Target, polymerase nucleotidyl transferase domain-containing protein from unclassified Magnetospirillum: MAKLDDVLAVLRAHADELRARGVLHAGVFGSVARGEDTGESDVDVAVEFDPAHPVGLFQFVAIERTISDLLGSPVDMIELHEMSRPRFRQAVERDRVDAF

Starting nanobody, numbered sequentially along the chain: QVQLQESGGGLVAAGGSLRLSCAASGNTFNINKMGWYRQAPGKERELVASIKIDGDARYADSVKGRFTISRDNAKNTVYLAMASLKPEDTAVYYCAARDAFSPDGPARHPEGWNYWGQGTQVTVSS

Here is the predicted structure of the unmutated complex.
Amino acid sequence: MAKLDDVLAVLRAHADELRARGVLHAGVFGSVARGEDTGESDVDVAVEFDPAHPVGLFQFVAIERTISDLLGSPVDMIELHEMSRPRFRQAVERDRVDAF
Amino acid sequence: QVQLQESGGGLVAAGGSLRLSCAASGNTFNINKMGWYRQAPGKERELVASIKIDGDARYADSVKGRFTISRDNAKNTVYLAMASLKPEDTAVYYCAARDAFSPDGPARHPEGWNYWGQGTQVTVSS
Repeated sequence: MAKLDDVLAVLRAHADELRARGVLHAGVFGSVARGEDTGESDVDVAVEFDPAHPVGLFQFVAIERTISDLLGSPVDMIELHEMSRPRFRQAVERDRVDAF
Repeated sequence: QVQLQESGGGLVAAGGSLRLSCAASGNTFNINKMGWYRQAPGKERELVASIKIDGDARYADSVKGRFTISRDNAKNTVYLAMASLKPEDTAVYYCAARDAFSPDGPARHPEGWNYWGQGTQVTVSS
């Protein structure tokens, strides 16, 4: 819970910067969102990209690296998309806590 | 689609070394991470090491300091250098690749990897 709040605060504080790079929405899911992280867990971040702001592979990795640097923790970033497996998407949406 | 082909497995004495290779071919444009899983008989697949296209590498605790993952982006090939091998490293080693934009699960789970090789056997004799 304390780590979740810290992660959300950092993401919210940098929301305008992330939006400028094409991140329309961002949230936390997985063990950090459930309060079950072990301190060594990656922070699972779900993002939605702005369709009008194309994000290629290198931009994706750069955004993920930027979030990791801001958080001081390893990040596993995913894009939620209608093409994601329904079970995984449902699990992410069940756990997700939105930053912006 | 993406095809993955492993090589370099085999039989080696304890304390020895092996180097696994995995070549990726096909539509590799969106692959942001490649890695190695292993599966010993009667056990679940476990992530051994992974590496992003920017070179950021991660390791399971059980192999830290003994295994090194690397990649050659020009060849779309990843390598796993395994040193100080132990009998408990005996397993089928699978190469896996993850699409940045269409993952089916978190990278810590096998389900989060879109493409898989056929596996290569590593056997470490005592």

All structures and shifts in binding described here are computed predictions, with no measurement to confirm them.

## Mutant 1

What does E111T do in the nanobody's CDR3?

Result: The model finds binding about as likely as before. Neither glutamate nor threonine touches the target steadily, and the starting sequence remains the working design.

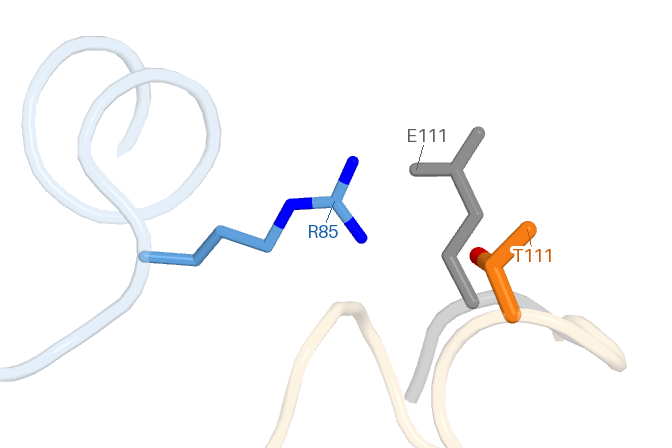
E111T near target Arg85, with the old side chain gray, the new one orange and target residues blue. Only one of the repeated predictions is pictured each time, with dashes for its possible hydrogen bonds; the description keeps to bonds found in a majority of the models.

## Mutant 2

How does F101L+G105Y, both in CDR3, fare?

Result: This mutant is less likely to bind, by the model, and is dropped. Phe101 lay against target Gly56, Leu57 and Phe60, while Gly105 grazed target Phe88. The mutant cannot be placed reliably, so its contacts are unknown.

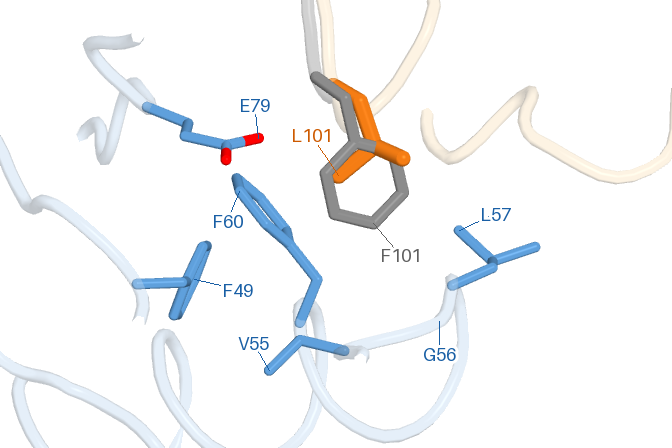
F101L beside target Phe49, Leu57 and Phe60.

## Mutant 3

What follows from P103D+E111Q in CDR3?

Result: Predicted binding holds about level, and neither change is kept. Pro103 rested on target Ile78, whereas aspartate only brushes target Arg85 and Phe88. Position 111 still finds no steady partner.

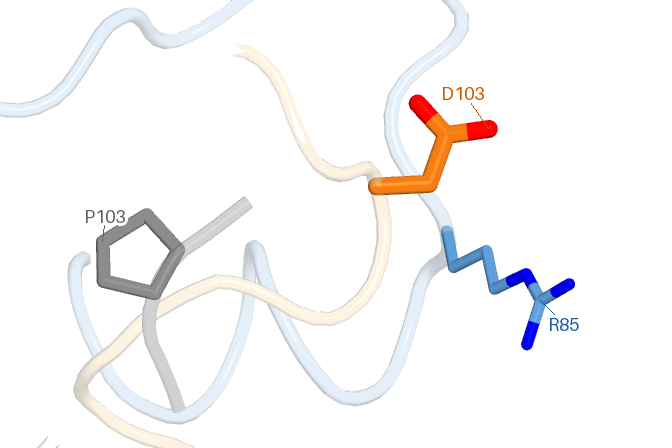
P103D near target Arg85, with the old binder laid onto the new pose.

## Mutant 4

What happens with F101T alone?

Result: The model makes binding less likely, so Phe101 stays. No reliable pose emerges, but small, polar threonine probably cannot cover target Gly56, Leu57 and Phe60 as the ring does.

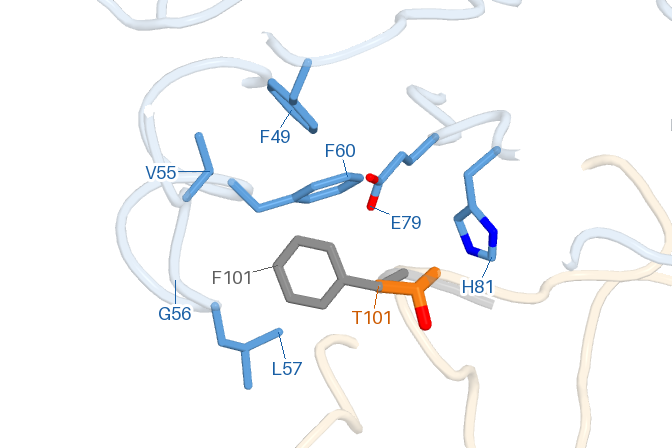
F101T beside target Val55, Leu57 and Phe60.

## Mutant 5

How does I53L+H109W, spanning CDR2 and CDR3, compare?

Result: It is more likely to bind, by the model, and becomes the working design. Ile53 touched target Leu57, Phe58 and Val61; leucine keeps only Leu57. Neither histidine nor tryptophan at 109 makes steady contact.

Elsewhere, binder Lys33 gains a salt bridge to target Asp76, and binder Lys52 adds contacts with target Glu64 and the Val75 backbone. Binder Pro106 and Ala107 release target Phe88 and Asp76. The changed residues' own contacts do not explain the gain.

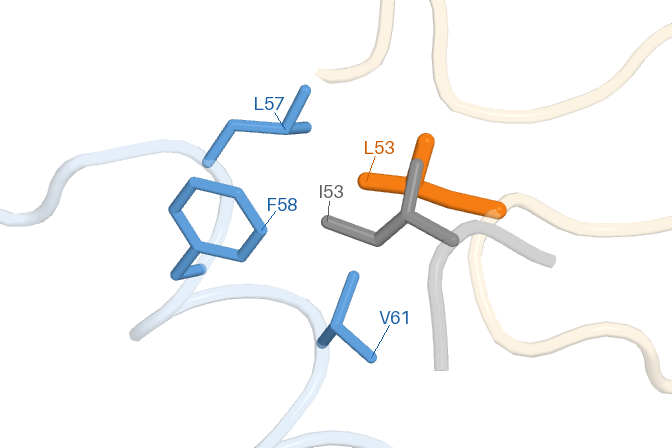
I53L beside target Leu57, Phe58 and Val61.

## Mutant 6

What does A100L+F101Y do at neighboring CDR3 positions?

Result: Binding becomes far less likely in the model, and the pair is discarded. Ala100 touched target Phe60 and made a backbone hydrogen bond with target Glu79. Phe101, in this working design, also reaches target Phe49 and Val55. Added bulk may crowd this patch, though the mutant has no dependable pose to show it.

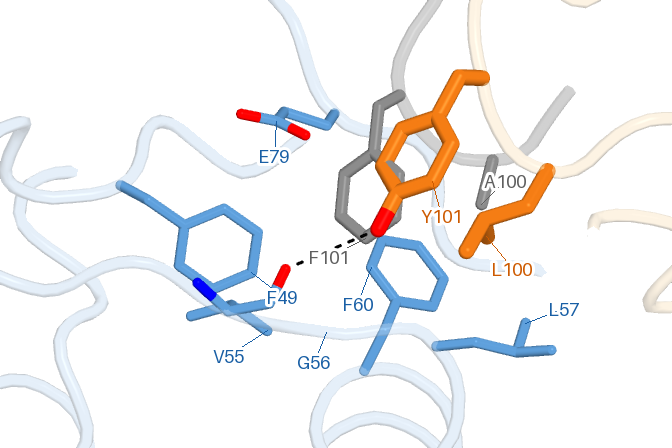
A100L+F101Y beside target Phe49, Phe60 and Glu79.

## Mutant 7

Where does R58S in CDR2 with F101Q lead?

Result: The model rates this mutant much less likely to bind, and it is set aside. Serine loses Arg58's salt bridge to target Asp42 and its contact with target Pro74. Gln101 keeps target Phe60 but trades the other packing for hydrogen bonds to target Glu79 and the Val55 backbone. Binder Lys52 and Lys64 also lose salt bridges to target Asp76 and Glu40, respectively. Either change could be responsible.

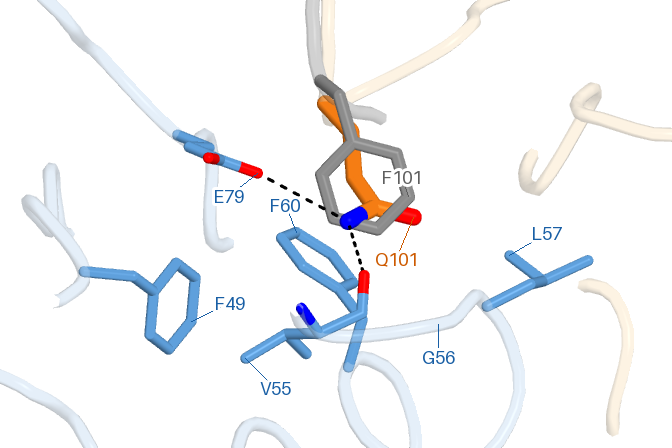
F101Q beside target Val55, Phe60 and Glu79.

## Mutant 8

What is the effect of P103A in CDR3?

Result: By the model, binding is more likely, and Ala103 joins the working design. Proline lay against target Ile78 and Phe88, while alanine just skims Ile78. However, binder Pro106 regains target Phe88, Ala107 regains its backbone hydrogen bond to target Asp76, and Arg58 bonds to the target Glu40 backbone. Binder Lys33 and Lys52 give up some contacts. Removing the rigid proline may let the loop settle more favorably.

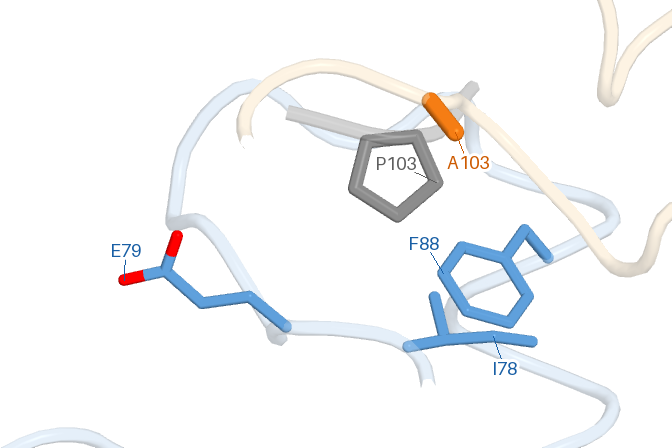
P103A beside target Ile78, Glu79 and Phe88.

## Mutant 9

How does F101T behave in this working design?

Result: Predicted binding is far less likely, so the change is rejected. Threonine leaves Phe101's hydrophobic patch and only grazes target Glu79 and His81, while binder Leu53 loses its contact with target Val61. The ring appears to anchor this region.

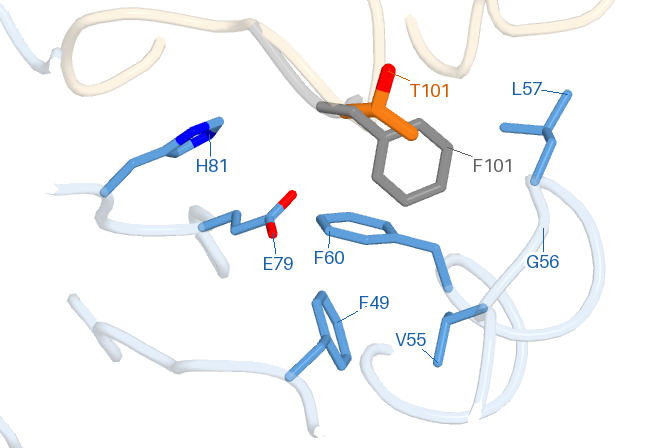
F101T beside target Phe60, Glu79 and His81.

## Mutant 10

What comes of A100P+G105N in CDR3?

Result: The modelled chance of binding falls sharply, and neither change stays. Pro100 keeps alanine's contact with target Phe60 and bonds backbone to backbone with target Glu79. Asn105 rests on target Phe88, which glycine only brushed. But the pose shifts: binder Lys33 gains target Asp76, while Phe101 loses target Phe49 and Val55, and Leu53 loses target Val61. A less flexible loop may be the cause.

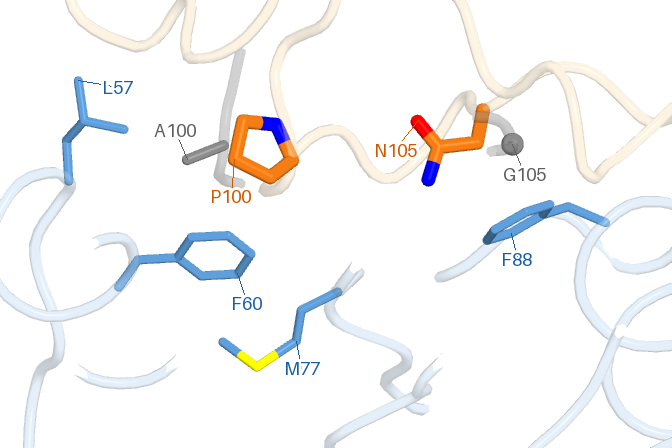
A100P+G105N beside target Leu57, Phe60 and Phe88.

## Mutant 11

What does D56W do in CDR2?

Result: The model sees little difference in the likelihood of binding, and binder Asp56 stays. Aspartate had no steady partner; tryptophan lies against target Pro74 without evident benefit.

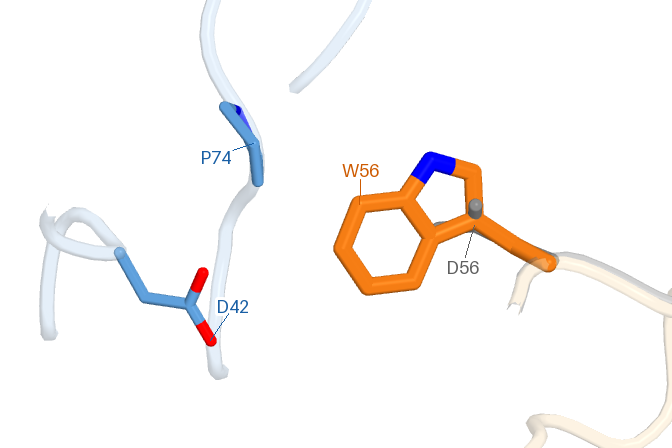
D56W beside target Asp42 and Pro74.

## Mutant 12

What if a CDR1 change accompanies it, in F29S+D56W?

Result: This mutant is about as likely to bind as the working design, by the model, and is not adopted. Trp56 again reaches target Pro74, and Ser29, like phenylalanine, only grazes target Leu57.

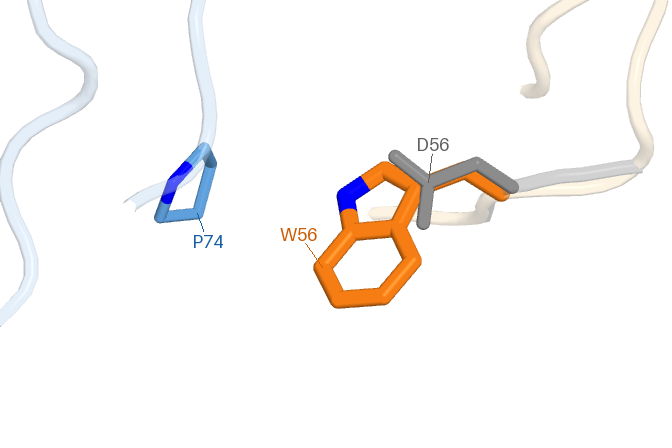
D56W beside target Pro74.

## Mutant 13

How does F101S+G105M fare in CDR3?

Result: It is far less likely to bind, by the model, and is dropped. Serine removes the ring from the patch around target Phe60, and methionine adds bulk where glycine skimmed target Ile78 and Phe88. Without a reliable pose, the new contacts are unknown.

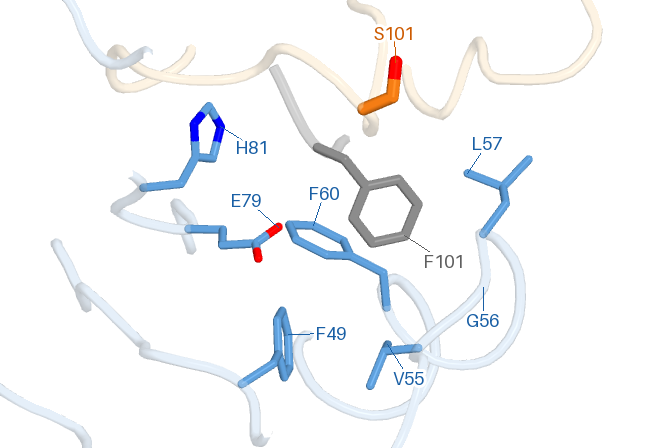
F101S beside target Phe49, Leu57 and Phe60.

## Mutant 14

What does F29S do by itself?

Result: Predicted binding is essentially unchanged, and Phe29 stays. Either side chain just brushes target Leu57. Binder Phe101 loses target Val55 and binder Pro106 loses target Phe88, at no clear cost.

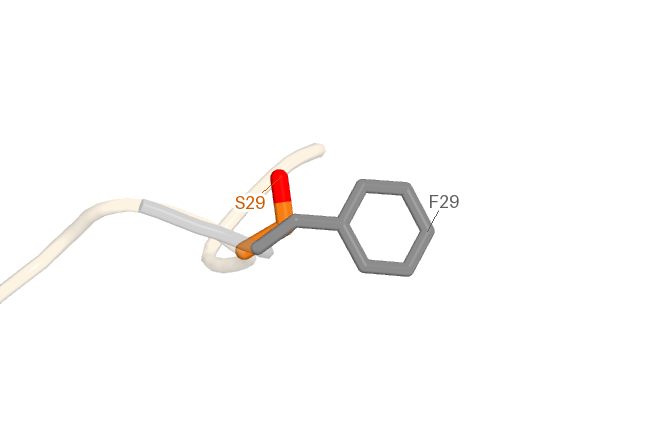
F29S, with no target residue close enough to be drawn.

## Mutant 15

How does F101H+W109K compare, both changes lying in CDR3?

Result: The model judges it less likely to bind, so it is left behind. His101 retains target Val55 but swaps the remaining packing for hydrogen bonds with target Val55, Glu79 and His81. Trp109, which in this working design covers target Arg87, Phe88 and Ala91, gives way to a lysine with no steady contact. Binder Glu111 trades its salt bridge to target Arg87 for a backbone hydrogen bond to target Arg85. Lost nonpolar contact at either position could explain the decline.

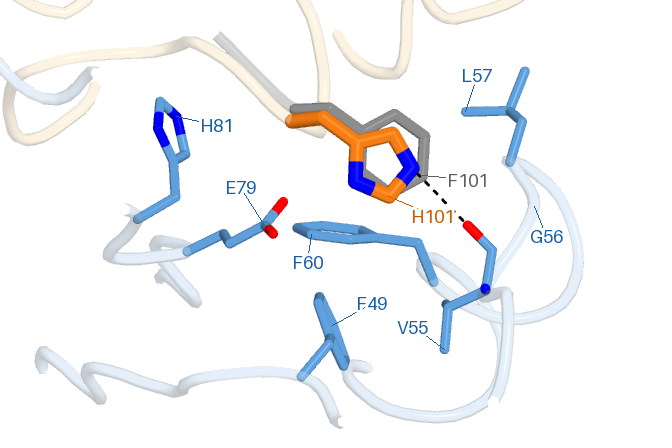
F101H beside target Val55, Glu79 and His81.

## Mutant 16

What about F101L alone?

Result: Binding is less likely, by the model, and Phe101 remains. Leucine touches target Gly56 and Phe60 but misses Phe49, Val55 and Leu57. Binder Leu53 and Arg58 also lose target Val61 and the Glu40 backbone, respectively. Hydrophobicity seems insufficient without the ring's size and flat shape.

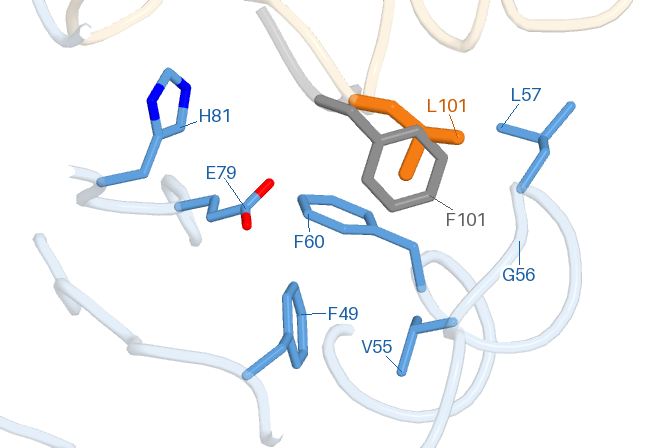
F101L beside target Phe49, Gly56 and Phe60.

## Mutant 17

What follows from N32T+A107V, in CDR1 and CDR3?

Result: The model makes binding much less likely, and both changes are discarded. Asn32 skimmed target Leu57, Phe60 and Val61, and Ala107's backbone bonded to target Asp76. Branched side chains may fit poorly here, but no trustworthy pose is available to check.

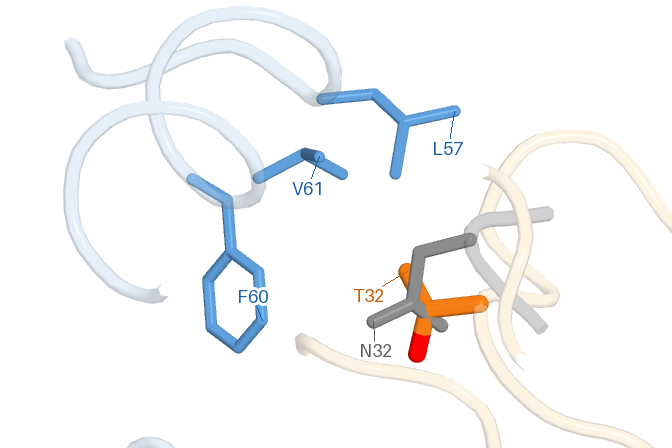
N32T beside target Leu57, Phe60 and Val61.

## Mutant 18

What does A103P+D104L do in CDR3?

Result: This pair is predicted to be less likely to bind and is not kept. The restored proline, like alanine, grazes target Ile78, and also brushes target Glu82, Met83 and Ser84. Leu104 still touches target Arg85 but lacks aspartate's salt bridge and hydrogen bond to it, and loses target Ser84. Despite gains elsewhere, binder Phe101 loses target Phe49, and Trp109 loses target Arg87 and Ala91. Proline was already disfavored relative to alanine, so leucine's share is unclear.

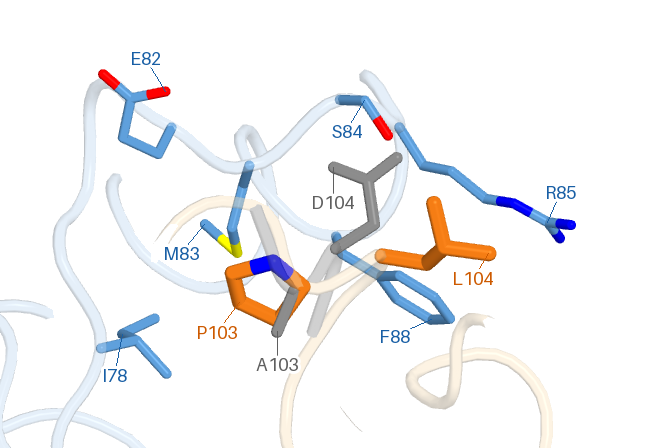
A103P+D104L beside target Ile78, Ser84 and Arg85.

## Mutant 19

How does L53Y+A107S, in CDR2 and CDR3, fare?

Result: It is more likely to bind, by the model, and becomes the working design. Tyr53 covers target Leu57, Phe58 and Val61, as leucine did in the preceding working design. Ser107 keeps the backbone hydrogen bond to target Asp76 and adds one from its hydroxyl. Binder Lys52 gains packing on target Glu64, while binder Arg58, Asp104 and Trp109 lose some contacts. The broader ring, the added bond or both may account for the gain.

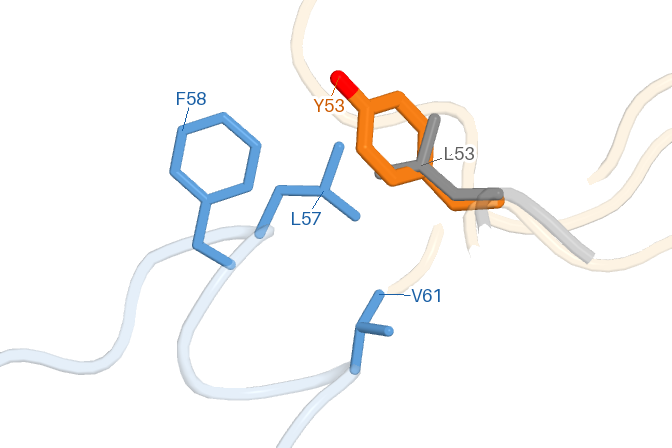
L53Y beside target Leu57, Phe58 and Val61.

## What the predictions favor

The best design overall carries I53Y+P103A+A107S+H109W. By the model, it is far more likely to bind than the start, although its interface is predicted with only moderate confidence.

Final nanobody: QVQLQESGGGLVAAGGSLRLSCAASGNTFNINKMGWYRQAPGKERELVASIKYDGDARYADSVKGRFTISRDNAKNTVYLAMASLKPEDTAVYYCAARDAFSADGPSRWPEGWNYWGQGTQVTVSS

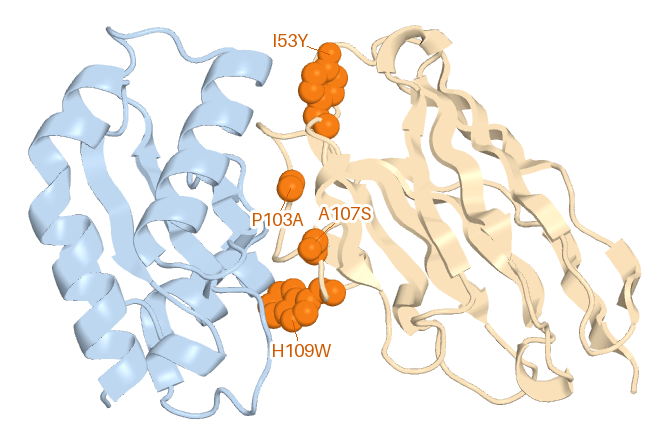
The final complex, with the target pale blue, the binder pale orange and side chains that differ from the start as orange spheres.

The predictions favor phenylalanine at binder position 101, against target Phe49, Val55, Gly56, Leu57 and Phe60. Every mutant replacing it fares worse, including the lone leucine and threonine changes. Beside it, Ala100 touches target Phe60, and a large hydrophobic side chain at binder position 53 suits target Leu57, Phe58 and Val61. Binder Pro106 and Trp109 cover target Phe88.

Around this nonpolar core, the favored design matches charges: binder Lys52 with target Glu64, Asp54 with Arg65, Arg58 with Asp42, Arg98 with Asp76, and Glu111 with Arg87. Most of these pairs are not tested individually. Binder Asp104 meets target Arg85, and a small hydrogen-bond donor at 107 suits target Asp76.

The predictions favor alanine over proline at binder position 103. They also caution against replacing Ala100 or Gly105, or putting valine at 107, although those changes appear only in pairs. The changes tried at binder positions 29 and 56 offer no predicted gain.